# Design review: a nanobody against a Sebaldella CTA2 subfamily 1 protein

The target was a CTA2 subfamily 1 protein from Sebaldella.

Target sequence: MLENIKSKKITGKKIRTNNNKIDEIISLWKEVPTLGLSGDIYAVYYNYESDFNGDFDFLIGSENSALKDFADIKEGKYMIWTADSQDAVGSAWQKIWNTELDRAYESDFEVYSQDGSIKIFIGIK

Starting nanobody, numbered sequentially rather than by an antibody scheme: QVQLQESGGGLVQAGGSLRLSCAASGSSSTPLSMGWYRQAPGKQREFVAISHLEDTDYAGSVKGRFTISRDNAKNTVYLQMNSLEPEDTAVYYCNVLVNARNYWGQGTQVTVSA

A model of the two together, with the target as the first chain:
């Protein structure tokens, strides 16, 4: 549920987007087959302009990729959600948006683990 | 472990048609995307078509000629290739994305003769 997370650098491919441009997020996921990622796969939301209504950077990557874009997951406290599959991740985000959280808006991320588990980490103050 | 079984490749005359199939097995989750890529000799693998959630997309060179579809009950993706041209000659690879992980088939050869 709540965990302290140490900082972590994820390398991958980045776009600048927002929650009203879902087609851009979908387009990055469509590129994933060409990115050569392995290990745990991360989807990172960072460099927020403001809150979930504003622009942010979105990166799909891993800890060990040779790709040039990167995201720094900030050390701090995170509230954790689970999803049963990737197609349930959207529903999990809808629940997060409807939950009163003191969100930090520094880095939020999804982890697609090699064991098949999916977790969403929301940074809190 | 996800395993992919591709079929439907072969030799066809220009202007002809082929239908590729790729069945995914060994996954408890429905693939988020299923798609087709191709690699001609001496070239890099390139995108052909993808079915992602309820959305589809095509490389510009195949739009209007190729149609991707999928049967989620069978975890199978299809590529209907019409009006084939010699430049469509390549090994065609199936890709599926399950929980952000890519799985690739071994490829099926498509050869389009003049």
């Amino acid at each position: 549920m709540l965990e302290n997370i140490k900082s972590k650098k994820i390398t991958g491919k980045k776009i600048r987007t927002n929650n009203n441009k879902i087609d851009e997020i979908i387009s990055l996921w469509k590129e994933v087959p060409t990115l050569g990622l392995s290990g745990d796969i991360y989807a990172v939301y960072y460099n927020y302009e403001s809150d979930f209504n504003g622009d942010f950077d979105f990166l799909i990557g891993s800890e060990n990729s040779a790709l040039k874009d990167f995201a720094d997951i900030k050390e701090g406290k995170y509230m954790i959600w689970t999803a049963d599959s990737q197609d349930a991740v959207g529903s999990a985000w809808q629940k997060i948006w409807n939950t009163e959280l003191d969100r930090a808006y520094e880095s939020d991320f999804e982890v697609y683990s090699q064991d098949g588990s999916i977790k969403i980490f929301i940074g809190i103050k | 472990q996800v395993q992919l079984q591709e079929s439907g490749g072969g030799l066809v005359q220009a202007g002809g048609s082929l239908r590729l199939s790729c069945a995914a097995s060994g996954s408890s989750s429905t693939p988020l995307s299923m798609g087709w890529y191709r690699q001609a000799p001496g070239k890099q693998r390139e995108f052909v078509a993808i079915s992602h959630l309820e959305d589809t997309d095509y490389a510009g060179s195949v739009k209007g000629r190729f149609t991707i579809s999928r049967d989620n009950a069978k975890n199978t993706v299809y590529l209907q290739m019409n009006s084939l041209e010699p430049e469509d000659t390549a090994v065609y690879y199936c890709n599926v994305l399950v929980n952000a992980r890519n799985y690739w088939g071994q490829g099926t050869q498509v050869t389009v003769s003049a």

Every structure and binding outcome described here came from computation, not from experiment.

## 1. Leu32Arg

Leu32Arg, in CDR1, came out far behind the starting design in the prediction. The leucine had rested against target Gln86, whereas the arginine design could not be placed reliably on the target. A long, charged side chain may have been hard to accommodate there.

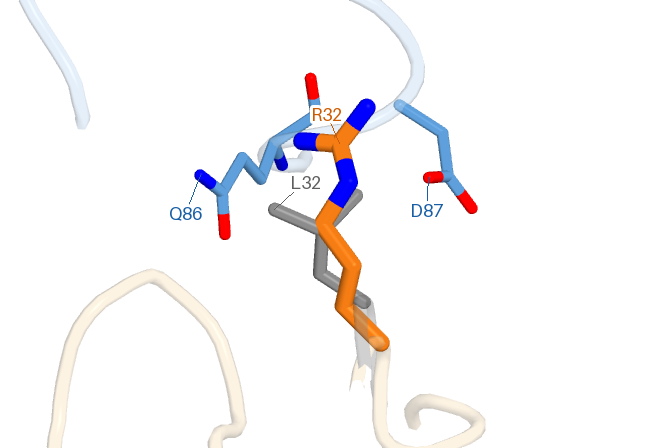
Leu32Arg beside target Gln86 and Asp87, with the old side chain in gray, the new one in orange and target residues in blue. In every panel, a dashed line is a polar contact in that particular model; only those that persist from model to model count as bonds in the text.

## 2. Leu32Gly

With Leu32Gly at the same position, predicted binding was essentially unchanged, and the starting design stayed. Glycine only grazed target Gln86, and binder Asn102 lost its contacts with target Val32, but CDR2 gained contacts with target Ile26, Lys30 and Asp87. These gains may have offset the losses.

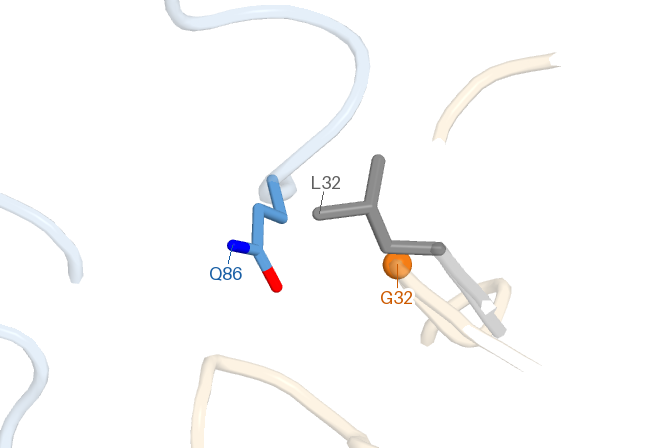
Leu32Gly beside target Gln86.

## 3. Asn95Met

Asn95Met, at the base of CDR3, was predicted to weaken binding. The asparagine had packed against target Pro33, and no dependable complex emerged with methionine. Although a nonpolar group can suit a proline ring, this one was perhaps too long.

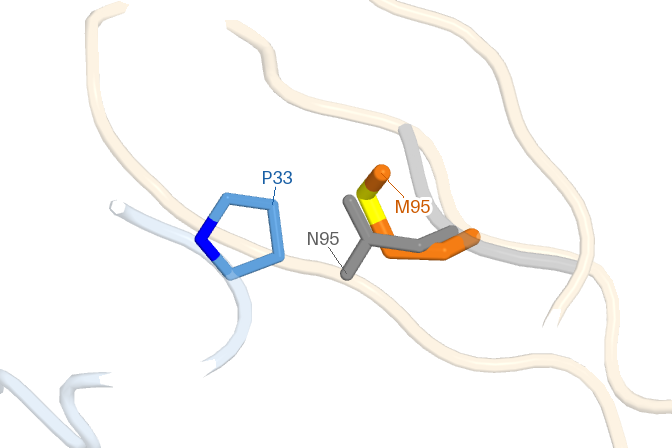
Asn95Met next to target Pro33.

## 4. Ala100Ile

The CDR3 mutation Ala100Ile was expected to hurt binding badly. Alanine had nestled among target Trp29, Ile41 and Tyr112 while its backbone hydrogen-bonded to target Gln86. The isoleucine design had no convincing placement, suggesting that this hydrophobic pocket had room for a methyl group but not a branched chain.

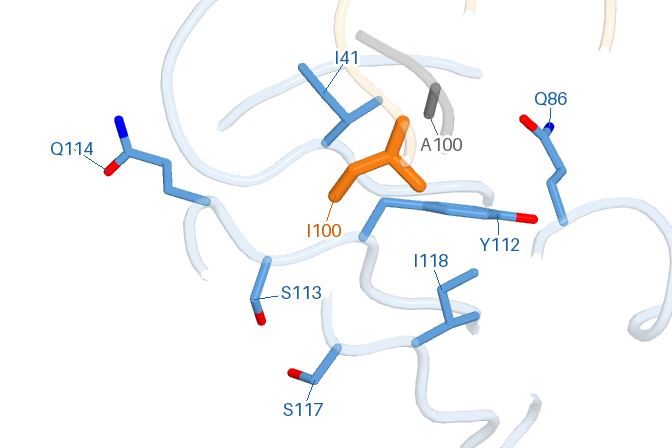
Ala100Ile laid onto the earlier design's pose, among target residues including Ile41, Gln86 and Tyr112.

## 5. Leu97Gly

After Leu97Gly in CDR3, predicted binding was greatly reduced. Leucine had only brushed target Trp29, Val32 and Gln86, yet without it the binding mode became uncertain. Such light contacts did not explain the loss; the side chain may have supported the loop's shape, which glycine would loosen.

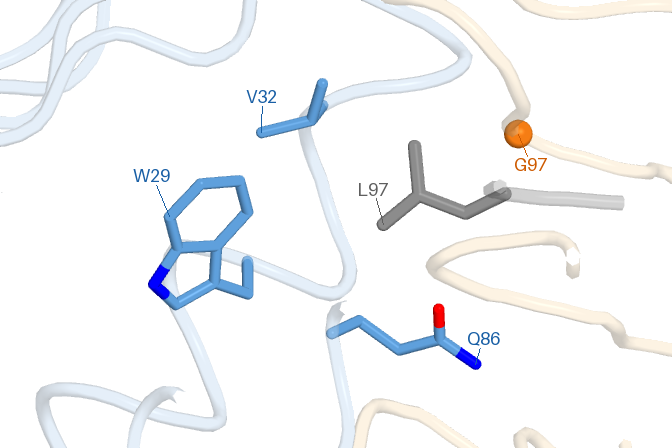
Leu97Gly near target Trp29, Val32 and Gln86.

## 6. Arg101Gln

Arg101Gln, also in CDR3, came out about level with the starting design in the prediction and was not kept. Arginine had hydrogen-bonded to the backbone of target Gly39, Tyr112 and Ser113 and lain against Gln114, while glutamine only skimmed Gln114. The nanobody shifted, losing the salt bridge from its Asp55 to target Lys30 but bringing its Leu32 against target Trp29 and Tyr112, which possibly compensated.

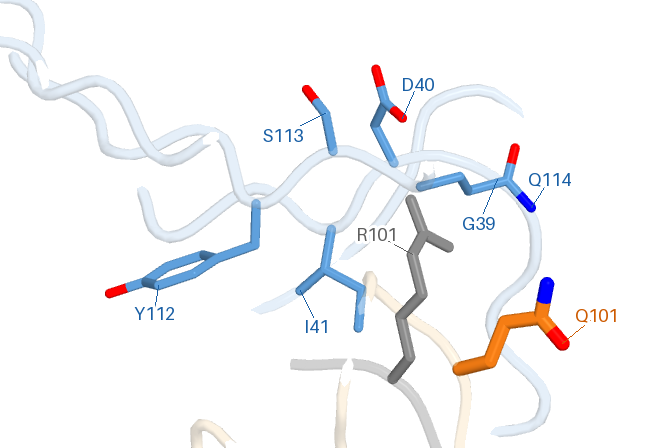
Arg101Gln with target residues including Gly39, Tyr112, Ser113 and Gln114.

## 7. His52Phe

His52Phe, in CDR2, was predicted to strengthen binding and gave the best design so far. Both rings packed against target Ile26, Trp29 and Lys30. With the partners unchanged, the gain probably came from chemistry: phenylalanine is less polar than histidine and better matched to a surface of isoleucine, tryptophan and the hydrocarbon stem of lysine.

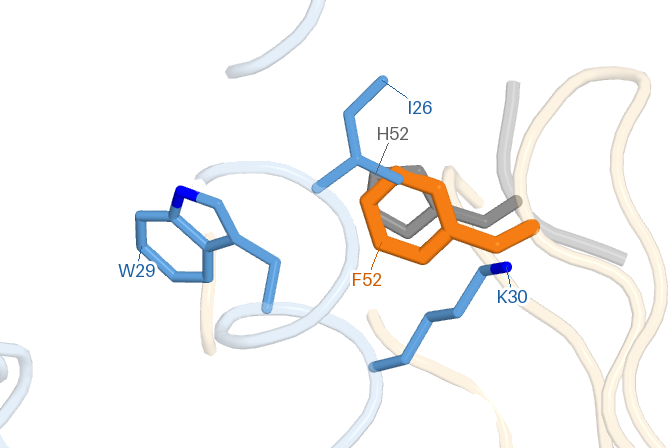
His52Phe beside target Ile26, Trp29 and Lys30.

## 8. Thr30Ser

Adding Thr30Ser in CDR1 to the Phe52 design left predicted binding about the same, so threonine stayed. Neither residue made a lasting contact with the target, and the missing methyl group apparently mattered little.

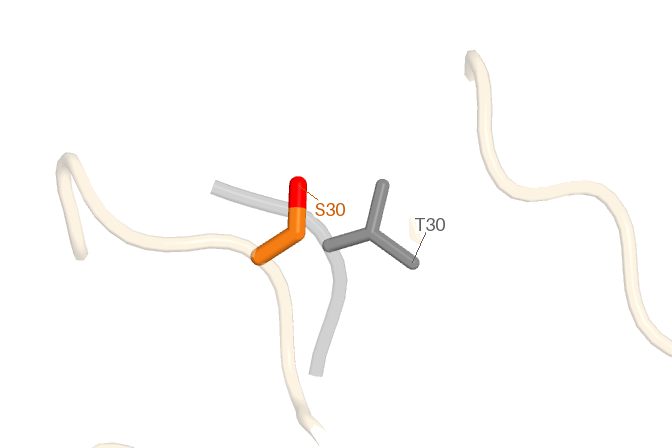
Thr30Ser, with no target residue close enough to be drawn.

## 9. Ile50Leu and Asn99Met

Together, Ile50Leu in CDR2 and Asn99Met in CDR3 fell far behind the best design so far in the prediction. Ile50 had leaned on target Lys30, while Asn99 had hydrogen-bonded to the backbone of target Gln86 and packed against Ile118. The new design yielded no reliable complex. Methionine could not have reproduced the amide's hydrogen bond, but either mutation might have been responsible.

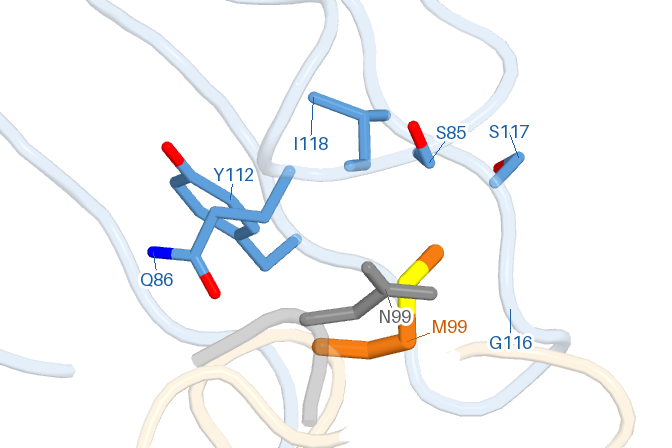
Asn99Met among target residues including Gln86, Tyr112 and Ile118.

## 10. Leu53Gln and Asn95Pro

With Leu53Gln in CDR2 and Asn95Pro in CDR3, predicted binding was improved, and both were carried forward alongside Phe52. Gln53 lightly touched target Asp87, where leucine had made no consistent contact, and Pro95 kept the packing against target Pro33. Binder Tyr37 and Leu97 also settled against target Thr34 and Val32, respectively. Proline may have stiffened the base of CDR3 in a useful shape, although neither mutation was tested alone.

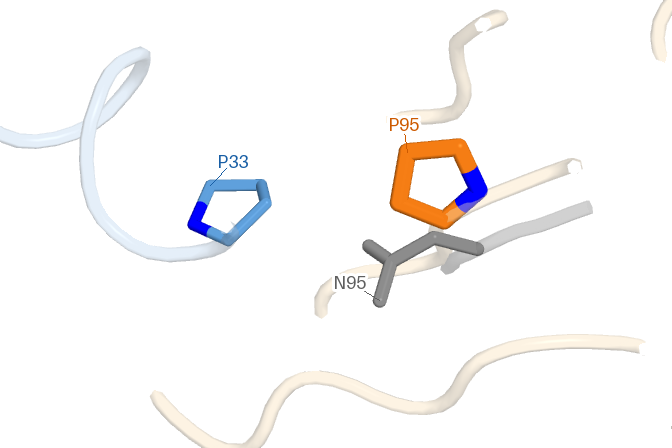
Asn95Pro next to target Pro33.

## 11. Thr30Ser and Arg101Gly

Pairing Thr30Ser in CDR1 with Arg101Gly in CDR3 was predicted to weaken binding sharply. The arginine's hydrogen bonds to the target backbone vanished, and the nanobody sat differently, with Gly101 grazing target Leu37 and Ser38, and Ser30 grazing target Ser85 and Gly116. Since Thr30Ser alone had been neutral in design 8, the glycine was the likelier cause.

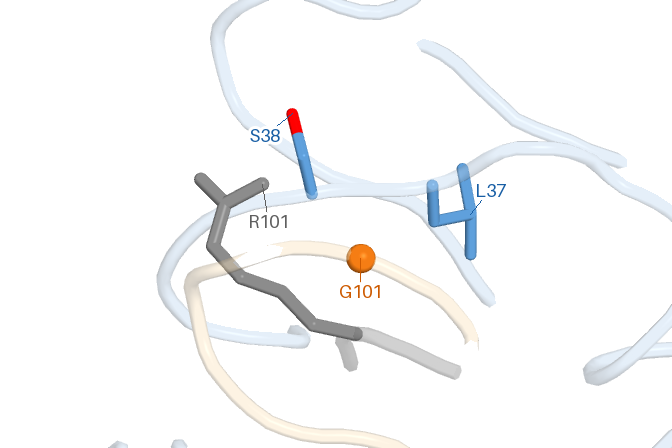
Arg101Gly near target Leu37 and Ser38, with the old binder laid onto the new pose.

## 12. Leu97Ile

Leu97Ile in CDR3 came out behind in the prediction. Leucine had packed against target Val32, and isoleucine reached both Val32 and Pro33, so the contacts did not account for the decline. Branching closer to the backbone may have suited the loop less well.

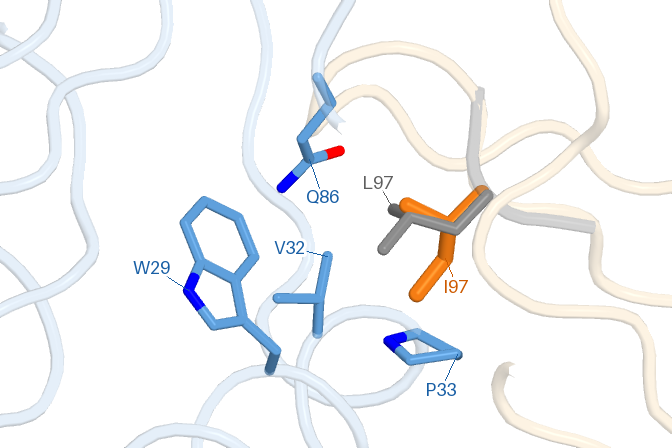
Leu97Ile among target Trp29, Val32, Pro33 and Gln86.

## 13. Phe52Leu

Phe52Leu in CDR2 greatly reduced predicted binding. Phenylalanine had covered target Ile26, Trp29 and Lys30, while the leucine design found no well-defined position. Because histidine had also held these contacts, the site seemed to need a flat aromatic ring, with hydrophobicity alone not enough.

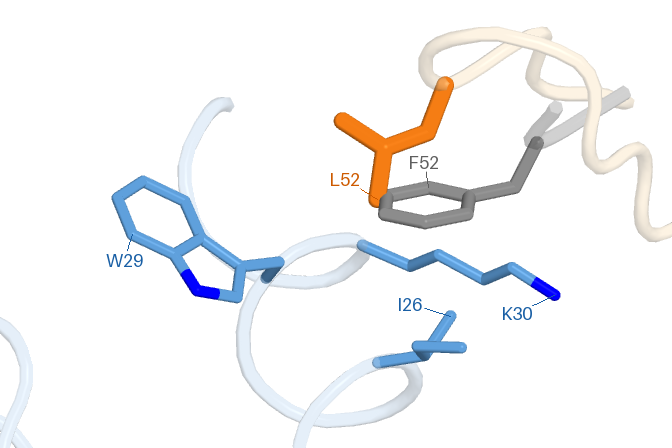
Phe52Leu beside target Ile26, Trp29 and Lys30.

## 14. Ser29Trp and Thr56Asp

The combination of Ser29Trp in CDR1 and Thr56Asp in CDR2 was expected to hurt binding. The serine had scarcely reached target Ser85, whereas the tryptophan lay against target Asp84 and Ser85. Binder position 56 had no persistent contact before or after. A large ring may have gained little on so polar a patch, but the contacts did not reveal which mutation caused the loss.

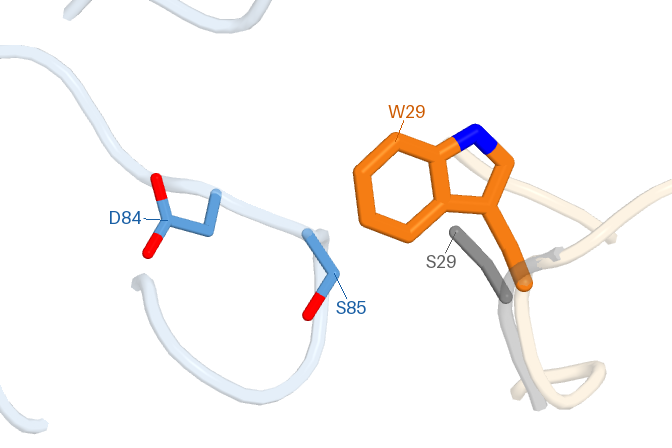
Ser29Trp next to target Asp84 and Ser85.

## 15. Pro95Ser and Ala100Pro

Two CDR3 mutations, Pro95Ser and Ala100Pro, put this design far behind in the prediction. Pro95 had rested on target Pro33, and Ala100 had occupied the pocket of target Trp29, Ile41 and Tyr112. No trustworthy complex remained. Proline at position 100 would lack the backbone NH that may have bonded to target Gln86, and serine at 95 could have loosened the loop; the effects were not separated.

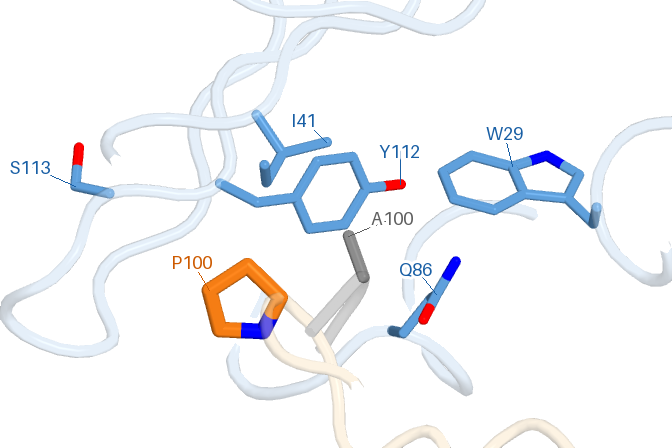
Ala100Pro laid onto the earlier design's pose, with target Trp29, Ile41, Gln86, Tyr112 and Ser113.

## 16. Thr30His and Asp57Gln

When Thr30His in CDR1 was joined by Asp57Gln in CDR2, predicted binding was much reduced. Thr30 had lacked a regular partner and Asp57 had by then only skimmed target Lys30, yet the new design could not be positioned with confidence. Removing a negative charge near that lysine may have contributed, but the contacts left the size of the loss unexplained.

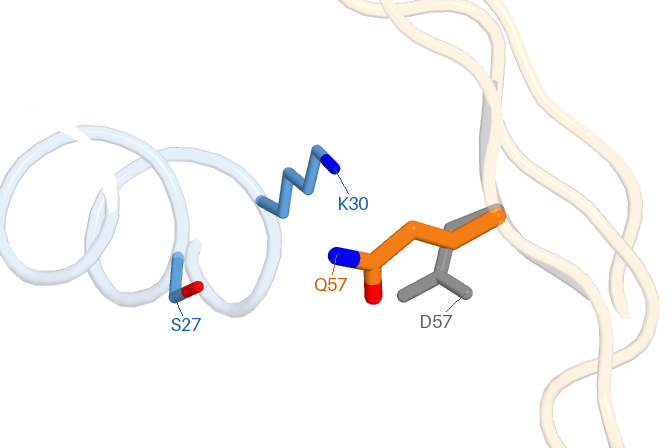
Asp57Gln laid onto the earlier design's pose, near target Ser27 and Lys30.

## 17. Leu97Trp

Leu97Trp in CDR3 was predicted to weaken binding severely. Leucine had fitted against target Val32, but tryptophan left the arrangement of the complex unresolved. Its rigid double ring was probably too bulky for the space.

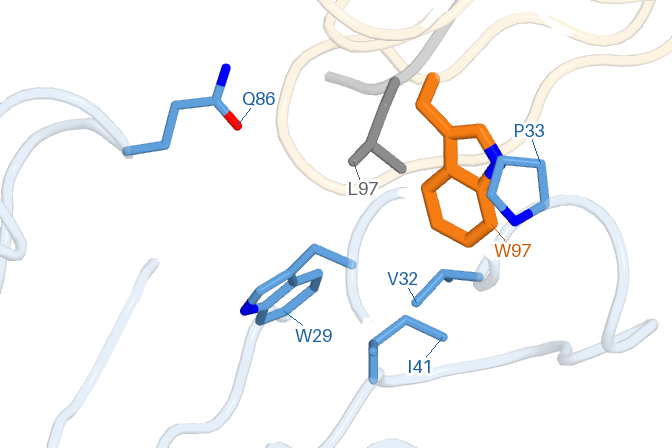
Leu97Trp among target Trp29, Val32, Pro33, Ile41 and Gln86.

## 18. Leu97Met

Leu97Met made no clear difference to predicted binding, and leucine was retained. Methionine preserved the contact with target Val32 and added one with target Trp29. Flexible, nonpolar and close to leucine in size, it plausibly filled the same role.

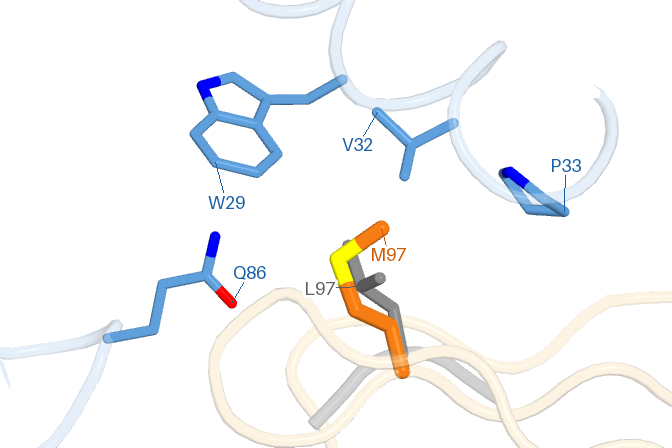
Leu97Met among target Trp29, Val32, Pro33 and Gln86.

## 19. Asn102Ser

Asn102Ser, in CDR3, came out ahead of the best design so far in the prediction and was kept. Serine packed against target Pro33 as asparagine had, and the binder's framework residue Trp104 gained a hydrogen bond to that proline's backbone. The smaller side chain may have let the tryptophan approach the carbonyl more closely.

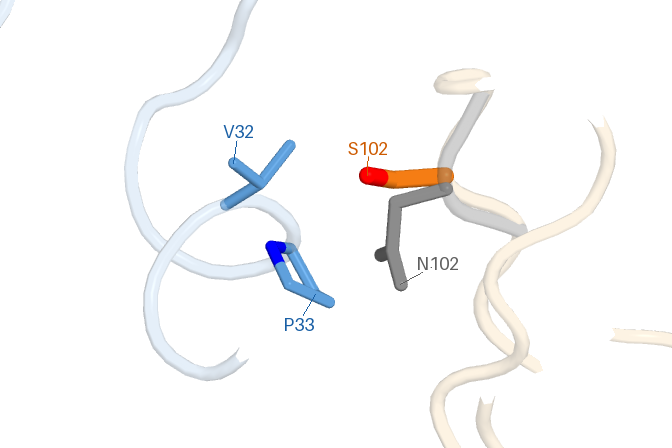
Asn102Ser beside target Val32 and Pro33.

## The best design and what the target wants

Design 19 was the best overall. It carried His52Phe, Leu53Gln, Asn95Pro and Asn102Ser, had a confidently modelled interface and came out far ahead of the starting nanobody in the prediction.

Final sequence: QVQLQESGGGLVQAGGSLRLSCAASGSSSTPLSMGWYRQAPGKQREFVAISFQEDTDYAGSVKGRFTISRDNAKNTVYLQMNSLEPEDTAVYYCPVLVNARSYWGQGTQVTVSA

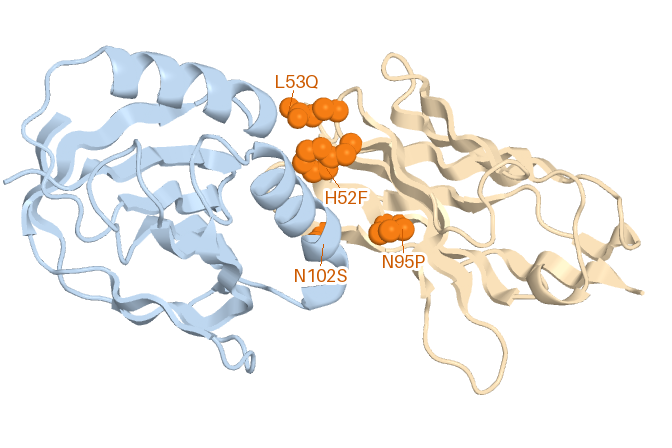
The final complex, with the target in pale blue, the binder in pale orange and side chains that differ from the start as orange spheres.

Along the target's helical surface, the predictions favored an aromatic ring at binder position 52, with phenylalanine the best tried against target Ile26, Trp29 and Lys30. Binder Ile50 packed against that lysine, and Asp55 formed a salt bridge with it. Around target Val32, Pro33 and Thr34, they favored compact residues at binder positions 95 and 102 and leucine or methionine at 97, supported by framework Tyr37 and Trp104. The evidence for Pro95 came only in combination with Gln53.

Further along CDR3, the favored designs kept a small Ala100 in the pocket of target Trp29, Ile41 and Tyr112, flanked by binder Asn99 and Arg101 as hydrogen-bond partners for the target backbone. Glutamine at 101 was tolerated, with a shifted pose.

The predictions argued against arginine at binder position 32, leucine at 52, methionine at 95, glycine, isoleucine or tryptophan at 97, isoleucine at 100 and probably glycine at 101. Overall, they favored a close match of size and chemistry at existing contacts over added bulk.